The target is a bacterial MBG domain-containing protein. Its binding site combines an exposed β-strand and a neighbouring hydrophobic patch with the N-terminal segment and a polar, proline-containing loop.

Target sequence: MSAANYDITCEQGATFSRKFTVNDNSTPPVARDLSTYSGRMQVRPDVDSSTALLDLLSTGGSPAITLNASGEIEITVTATATAALSQGGVYDLEIESGSGTVERVIQGNFILDKEVTR

Starting minibinder, 88 residues: NSNRRGRVMIQKRGNVVLLEDLEDGTVYIIPFSPFEIDVNFEVALEDARRQGIQFEIHDGEGLVFEATEDEFLRIMRLFRRRLRRLAQ

Predicted complex (target, then binder):
């Protein structure tokens, strides 16, 4: 399944935070249990770039991505990290089940709103 | 307390409906089959119009609703109910 296209805007030098709720194909839609999933989001200048501008993980002591049983994926980038960005690009967000199935949840342009005054 | 109207944006992206709560920025990712989303999305929007739900078109791709939570849930049920009828 192809990820839906959704552009996000990040203000340089400010804390960036976004939340996504992943739902199933029920009537009405029901949030998926993501408690056993991991997540990764990369931002690159373009799809073929060898270097990521951001590489966000759900692992580690202070993870940038959290996932829960209510289908919520929360992404947080510190103000220090957003201040260090020099450009926008493209992103995608992938989740991986405990069995190793990988899904691309959402993708699009990552638009950096640069600070004029520094 | 009463149901407050909030602005909601609904976008069709291939076989996915993105629903964004414009008050807090949460995006709900709602998958559909490719066949069903084309048919059910159009029908659900028409049913919403007949129920008096007001919305705006933004940039030719999105529809912005002023809707209560109950109105939103009704729209989503219309999407799925049409799907079940087509599968029978």
């Amino acid at each position: 399944m192809s990820a839906a296209n959704y552009d996000i805007t990040c203000e340089q030098g400010a804390t960036f935070s976004r939340k996504f709720t992943v739902n199933d194909n029920s009537t009405p839609p029901v949030a998926r249990d993501l408690s056993t999933y991991s997540g990764r989001m990369q931002v690159r200048p373009d799809v073929d770039s060898s270097t990521a501008l951001l590489d966000l993980l759900s692992t580690g002591g202070s993870p940038a991505i959290t996932l829960n049983a209510s289908g919520e994926i929360e992404i947080t980038v510190t103000a220090t990290a957003t201040a260090a960005l020099s450009q926008g690009g493209v992103y995608d967000l992938e989740i991986e089940s405990g069995s190793g199935t990988v899904e691309r949840v959402i993708q699009g342009n990552f638009i950096l709103d640069k600070e004029v005054t520094r | 307390n009463s149901n407050r109207r909030g602005r909601v944006m609904i976008q069709k992206r291939g076989n996915v409906v993105l629903l964004e709560d414009l008050e807090d920025g949460t995006v709900y990712i709602i998958p559909f089959s490719p066949f069903e989303i084309d048919v059910n999305f159009e029908v659900a929007l028409e049913d919403a119009r007949r129920q008096g739900i007001q919305f705006e078109i933004h940039d030719g791709e999105g529809l912005v609703f002023e809707a209560t939570e109950d109105e939103f849930l009704r729209i989503m049920r219309l999407f799925r109910r049409r799907l079940r009828r087509l599968a029978q």

Nothing here is measured in a laboratory: structures and outcomes alike are computed.

At the start, binder Val27 and Ile29, in strand 3, pair through backbone hydrogen bonds with target Lys19, Thr21 and Asn23. Binder strand 2 covers target Ala4, Tyr6 and Ile106, while helix 2 meets the target loop running from Asn23 to Pro29. Each round alters the parent, the best design so far.

## Round 1: Gly25→Arg

Compared with the parent, Gly25→Arg is computed to be neutral for binding. In strand 3, the glycine's backbone hydrogen-bonds to target Arg18. The arginine instead bonds to target Tyr6 and rests against the like-charged Arg18, which loses its salt bridge to binder Glu20. Gains and losses may cancel, and the swap is dropped.

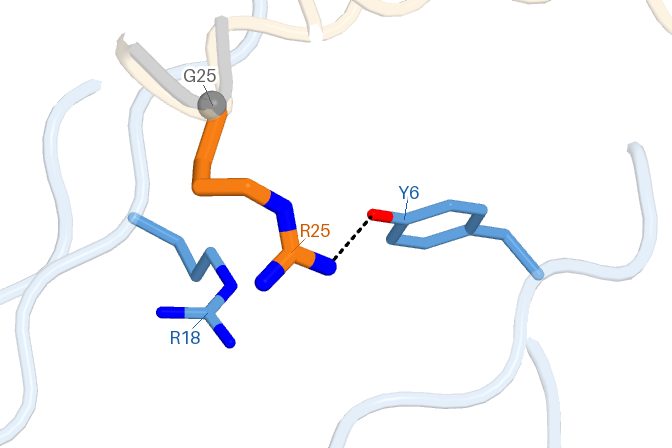
Gly25→Arg, with the old residue gray, the new one orange, and target Tyr6 and Arg18 blue. Dashes in these pictures mark polar contacts in a single prediction; the text follows the consensus of the predictions, so the two can differ.

## Round 2: Leu78→Arg

The binder is altered by Leu78→Arg, and its predicted grip stays about as it was. Neither side chain makes lasting contact with the target from this helix 2 position, which probably explains the tolerance. The parent stands.

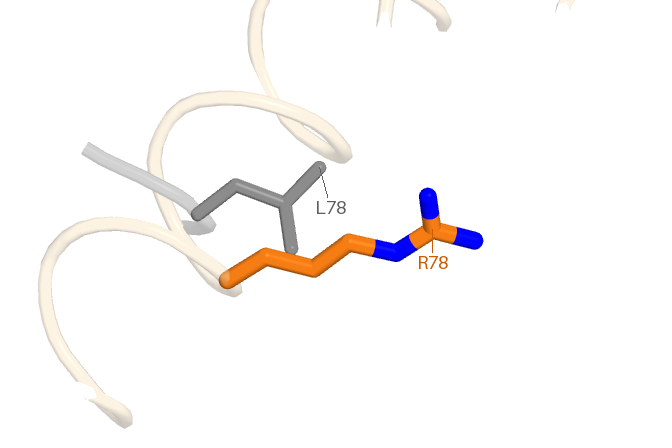
Leu78→Arg, with no target residue near enough to draw.

## Round 3: Arg80→Lys

With Arg80→Lys, the binder is predicted to outperform the parent. The helix 2 arginine hydrogen-bonds to target Asn25 and the backbone of Ser26. Lysine bonds to the backbone of Asn25 and keeps the contact with target Thr27. Its shorter side chain may fit this loop more comfortably. The swap is carried forward.

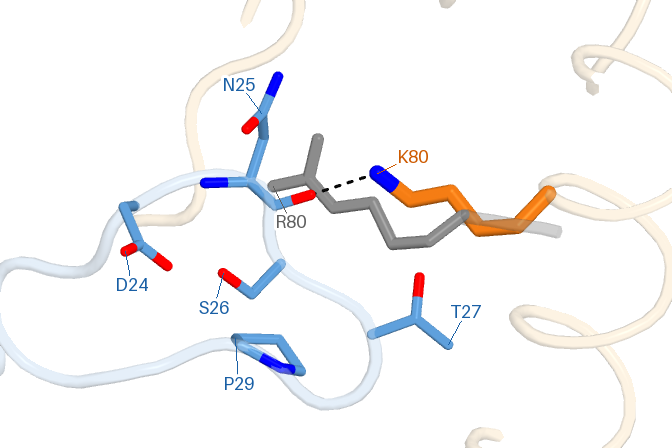
Arg80→Lys beside target Asn25, Ser26 and Thr27.

## Round 4: Leu18→Ile

Consider Leu18→Ile, which worsens predicted binding. From strand 2, leucine reaches target Ala4, Tyr6 and Ile106. Isoleucine loses Ile106, and binder Arg13 slips off target Ala4. Branching nearer the backbone seems to cost reach across the hydrophobic patch, so leucine stays.

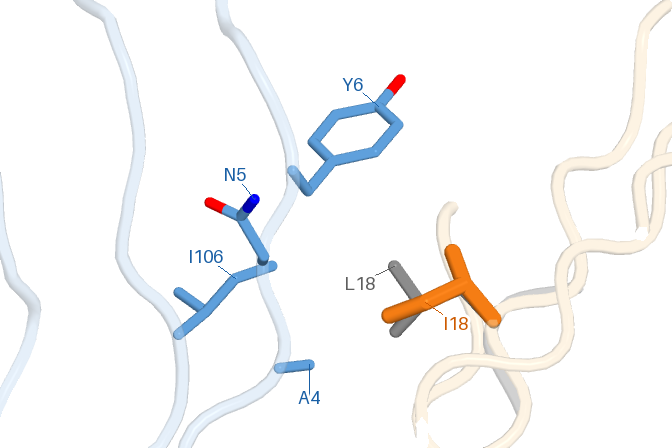
Leu18→Ile among target Ala4, Asn5, Tyr6 and Ile106.

## Round 5: Ile29→Thr

Ile29→Thr is worth a look because it severely impairs predicted binding. The isoleucine lies against target Phe20 and Ile106 while its backbone pairs with the target strand. With threonine, the binder cannot be placed reliably. A smaller, polar side chain probably suits this hydrophobic spot poorly, and the swap is discarded.

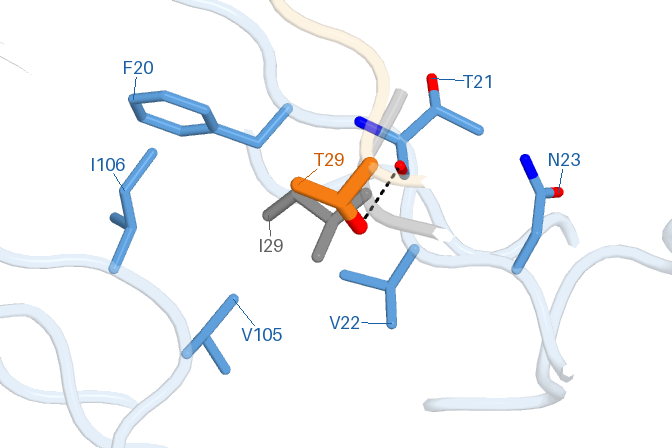
Ile29→Thr near target Phe20, Thr21, Asn23 and Ile106.

## Round 6: Glu36→Asn

If you make Glu36→Asn in helix 1, predicted binding goes down. Glutamate only grazes target Asn25, and asparagine makes no lasting contact. Binder Ile29 and Pro31 actually gain contacts, with target Val22 and Asn25 respectively, so the loss has no clear explanation. Glutamate is retained.

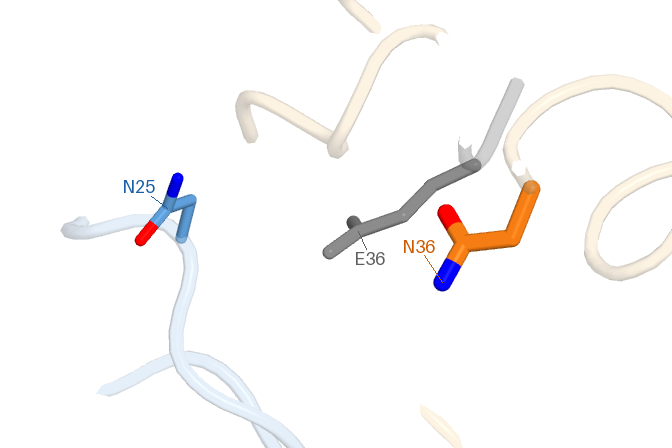
Glu36→Asn near target Asn25.

## Round 7: Pro31→Gly

Against the parent, Pro31→Gly is computed to be strongly negative for binding. The proline ends strand 3, nestled against target Met1, Asn23 and Asp24, whereas glycine yields no trustworthy model of the complex. Losing both the ring's surface and its rigidity is a plausible cause. Proline stays.

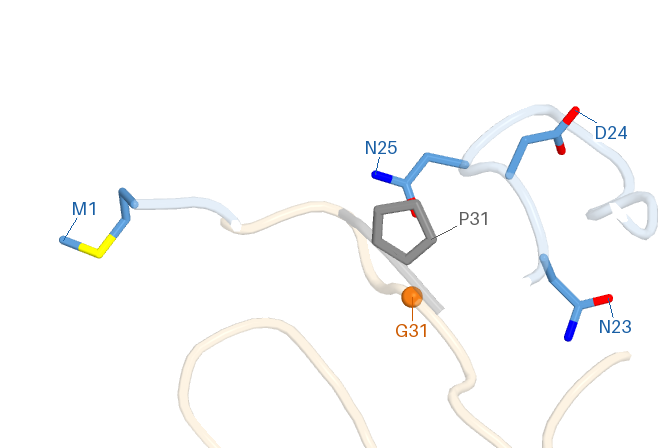
Pro31→Gly beside target Met1, Asn23, Asp24 and Asn25.

## Round 8: Leu18→Phe

Altering the binder by Leu18→Phe leaves its modelled grip much the same. Phenylalanine keeps leucine's partners, including target Ile106, and adds target Asn5. Strand 3 gains some packing, but binder Arg13 and Gly25 lose hydrogen bonds. Taken with isoleucine, this suggests that reach matters more than bulk here. The parent is unchanged.

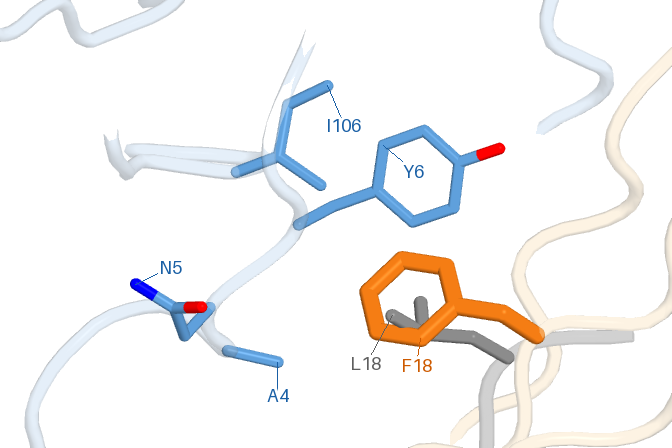
Leu18→Phe among target Ala4, Asn5, Tyr6 and Ile106.

## Round 9: Lys80→Glu

With Lys80→Glu, the binder is predicted to underperform the parent. Glutamate gives up the hydrogen bond to target Asn25 and the contact with Thr27, touching target Pro29 instead. Unlike lysine and arginine, a carboxylate cannot donate a hydrogen bond to the loop's backbone carbonyls, which may explain the decline. Lysine remains.

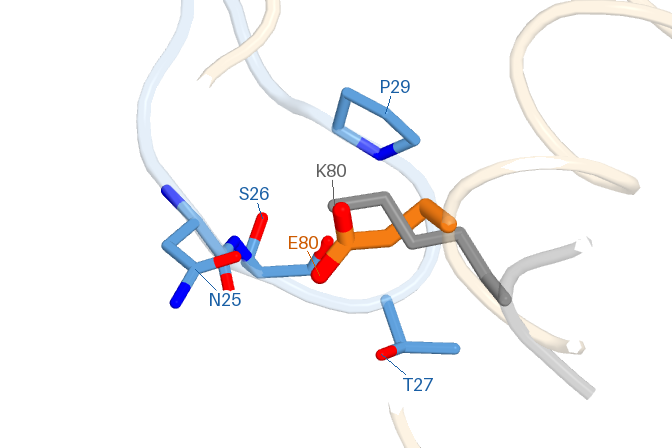
Lys80→Glu near target Asn25, Thr27 and Pro29, with the old binder laid onto the new pose.

## Round 10: Glu69→Tyr

Consider Glu69→Tyr, which greatly improves predicted binding. The helix 2 glutamate has no steady partner on the target, and tyrosine only brushes target Pro28 and Pro29. Aromatic rings often associate favourably with proline, but so light a touch does not explain so large a gain. This design becomes the parent.

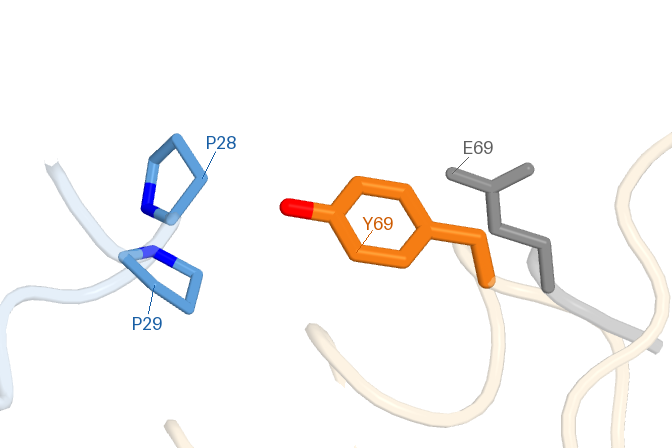
Glu69→Tyr near target Pro28 and Pro29.

## Round 11: Gly14→Arg and Gln51→Lys

The pair Gly14→Arg and Gln51→Lys merits a look because it improves predicted binding. In a binder loop where glycine makes no lasting contact, arginine lies along target Ser2, Ala4, Asn5 and Gln107, with hydrogen bonds to the backbones of Ser2 and Ala3. Binder Met9 and Gln11 also engage target Tyr6 and Asn5, although a few contacts elsewhere lapse. Position 51, in helix 1, remains off the interface. Arginine looks the likelier contributor, but this round cannot separate the swaps. Both are carried forward.

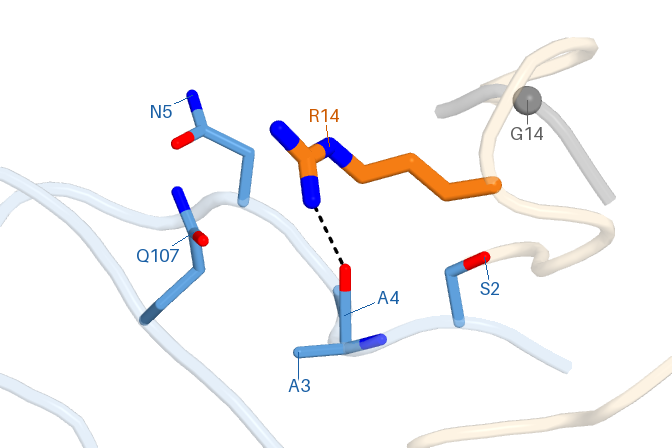
Gly14→Arg beside target Ser2, Ala3, Ala4, Asn5 and Gln107.

## Round 12: Arg14→Glu

If you make Arg14→Glu, predicted binding falls. Of arginine's network, only a faint touch on target Ser2 survives, and binder Met9 and Gln11 disengage. New hydrogen bonds from binder Arg13 and Asn15 apparently do not compensate. Arginine is kept.

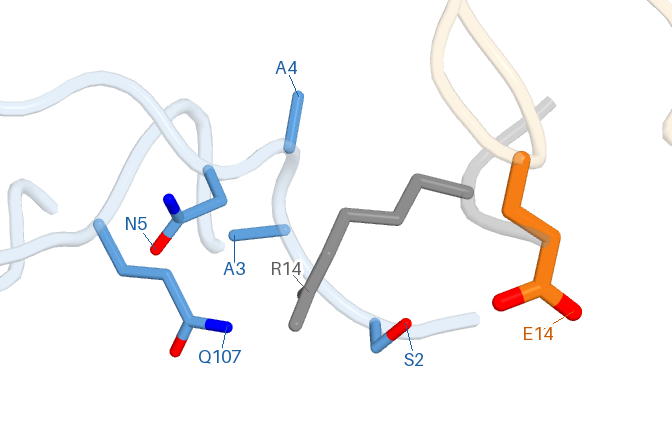
Arg14→Glu near target Ser2 to Asn5 and Gln107.

## Round 13: Thr26→Tyr

Relative to the parent, Thr26→Tyr is computed to be strongly negative for binding. Threonine sits against target Lys19 in the paired strands, while tyrosine leaves the binder's placement uncertain. The ring may crowd the pairing, or threonine's preference for β-strands may be missed. The parent stands.

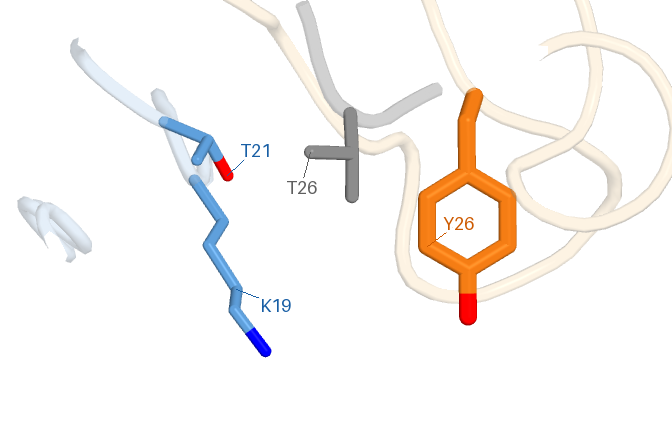
Thr26→Tyr beside target Lys19 and Thr21.

## Round 14: Arg14→Val

The binder is altered by Arg14→Val, and its predicted grip loosens sharply, with no dependable bound arrangement. Short, branched valine presumably cannot follow the target's N-terminal segment as arginine does, and may strain a loop that accepts glycine. The swap is dropped.

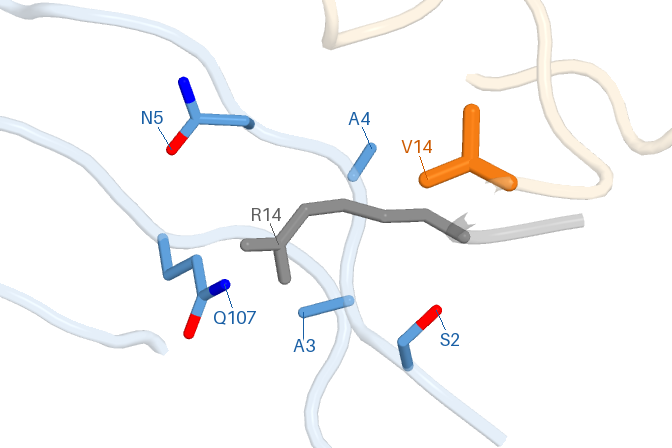
Arg14→Val near target Ser2 to Asn5 and Gln107.

## Round 15: Met76→Leu

With Met76→Leu, the binder is predicted to fall far short of the parent. From helix 2, methionine touches target Asn25 and Thr27, whereas leucine touches Thr27 and Pro29. Binder Met9, Gln11 and Arg14 also lose interactions with the target's N-terminal segment, suggesting that the branched side chain shifts how the whole binder sits. Methionine stays.

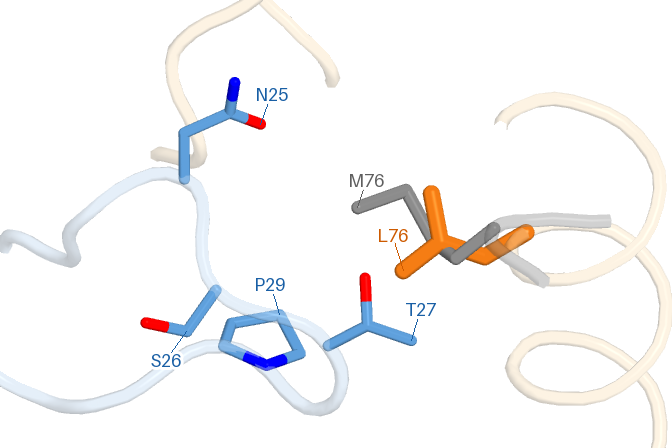
Met76→Leu beside target Asn25, Ser26, Thr27 and Pro29.

## Round 16: Pro31→Trp and Leu73→His

Consider Pro31→Trp with Leu73→His, which together greatly worsen predicted binding. In the parent, the proline fits against target Met1, Asn23 and Asp24, and the helix 2 leucine against target Pro28. The variant has no reliable placement. Tryptophan's bulk, histidine's polarity or both could be responsible, and neither is kept.

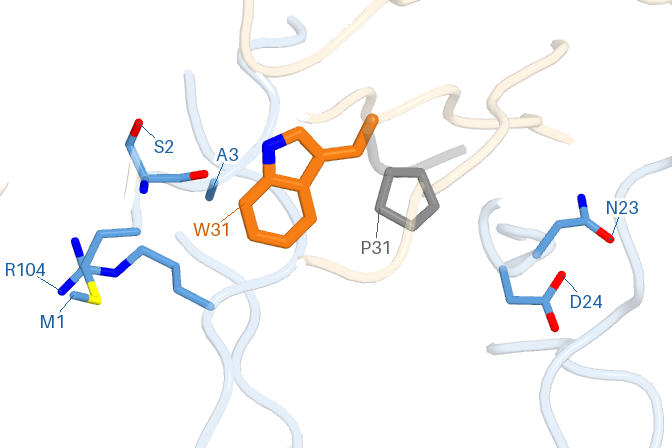
Pro31→Trp near target Met1, Asn23, Asp24 and Arg104.

## Round 17: Arg14→Ser

Arg14→Ser deserves a look because it severely impairs predicted binding. Serine merely skims target Met1 to Ala4, and binder Val16 and Ile29 lose hold of target Met1. Polarity without arginine's length and charge seems insufficient, so arginine remains.

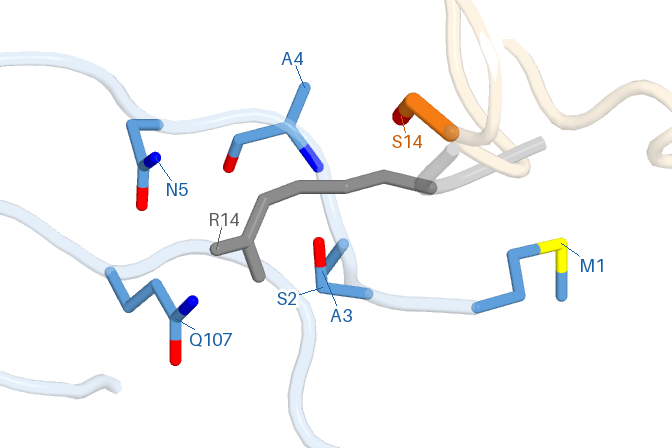
Arg14→Ser near target Met1 to Asn5 and Gln107.

## Round 18: Asn15→Ser and Ile30→Lys

If you make Asn15→Ser and Ile30→Lys together, predicted binding drops steeply. The strand 2 asparagine touches target Met1, and the strand 3 isoleucine rests on target Asn25 and Pro29. No convincing complex emerges after the swaps. A charge in place of hydrophobic packing is a plausible cause, but serine may share the blame. Both are discarded.

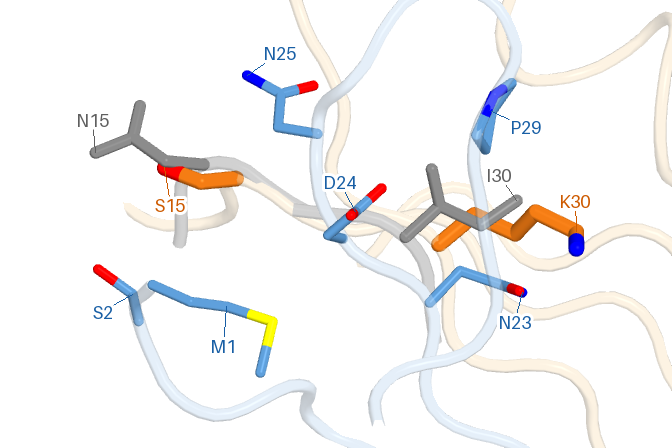
Asn15→Ser and Ile30→Lys near target Met1, Ser2, Asn25 and Pro29.

## Round 19: Phe32→Leu

Compared with the parent, Phe32→Leu is computed to be negative for binding. In the loop after strand 3, phenylalanine leans on target Asn25, which leucine hardly reaches. Binder Met9 and Gln11 lose their contacts, while Arg13 and Asn15 gain hydrogen bonds. The broad ring may help seat the binder, and it is retained.

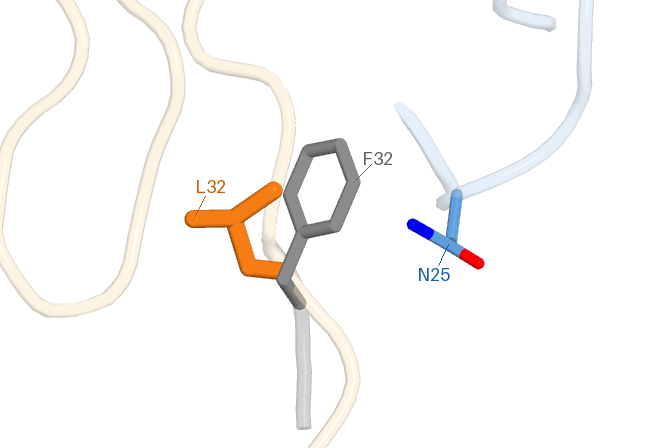
Phe32→Leu beside target Asn25.

## What the target wants

The best design is that of round 11, carrying Gly14→Arg, Gln51→Lys, Glu69→Tyr and Arg80→Lys. It is predicted to bind far better than the starting design, and its interface is modelled with confidence.

Final sequence: NSNRRGRVMIQKRRNVVLLEDLEDGTVYIIPFSPFEIDVNFEVALEDARRKGIQFEIHDGEGLVFEATYDEFLRIMRLFKRRLRRLAQ

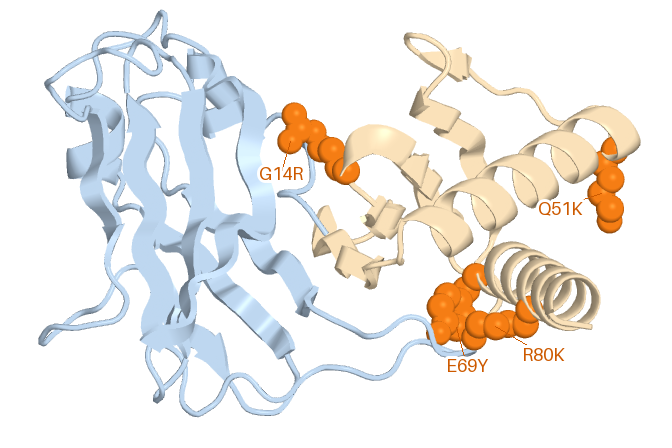
The final complex, with the target pale blue, the binder pale orange and side chains that differ from the start as orange spheres.

The predictions favour a binder that pairs with the target's exposed strand and holds the segments on either side. At the centre, binder Val27 and Ile29 supply backbone hydrogen bonds and hydrophobic cover for target Phe20, flanked by compact Thr26, nonpolar Ile30 and rigid Pro31.

Toward the target's N-terminus, they favour arginine at binder position 14 and leucine or phenylalanine at 18, with binder Glu20 bonding to target Tyr6. Along the target's Asn23 to Pro29 loop, the preferred binder residues are aromatic Phe32 and Tyr69, acidic Glu36, flexible Met76 and the hydrogen-bond donor Lys80.

They disfavour glutamate, valine or serine at binder position 14, isoleucine at 18, a bulky ring at 26, a small polar residue at 29, glycine at 31, leucine at 32 or 76, asparagine at 36 and a negative charge at 80. Even swaps that look conservative can lower predicted binding, so shape and reach deserve as much attention as chemical class.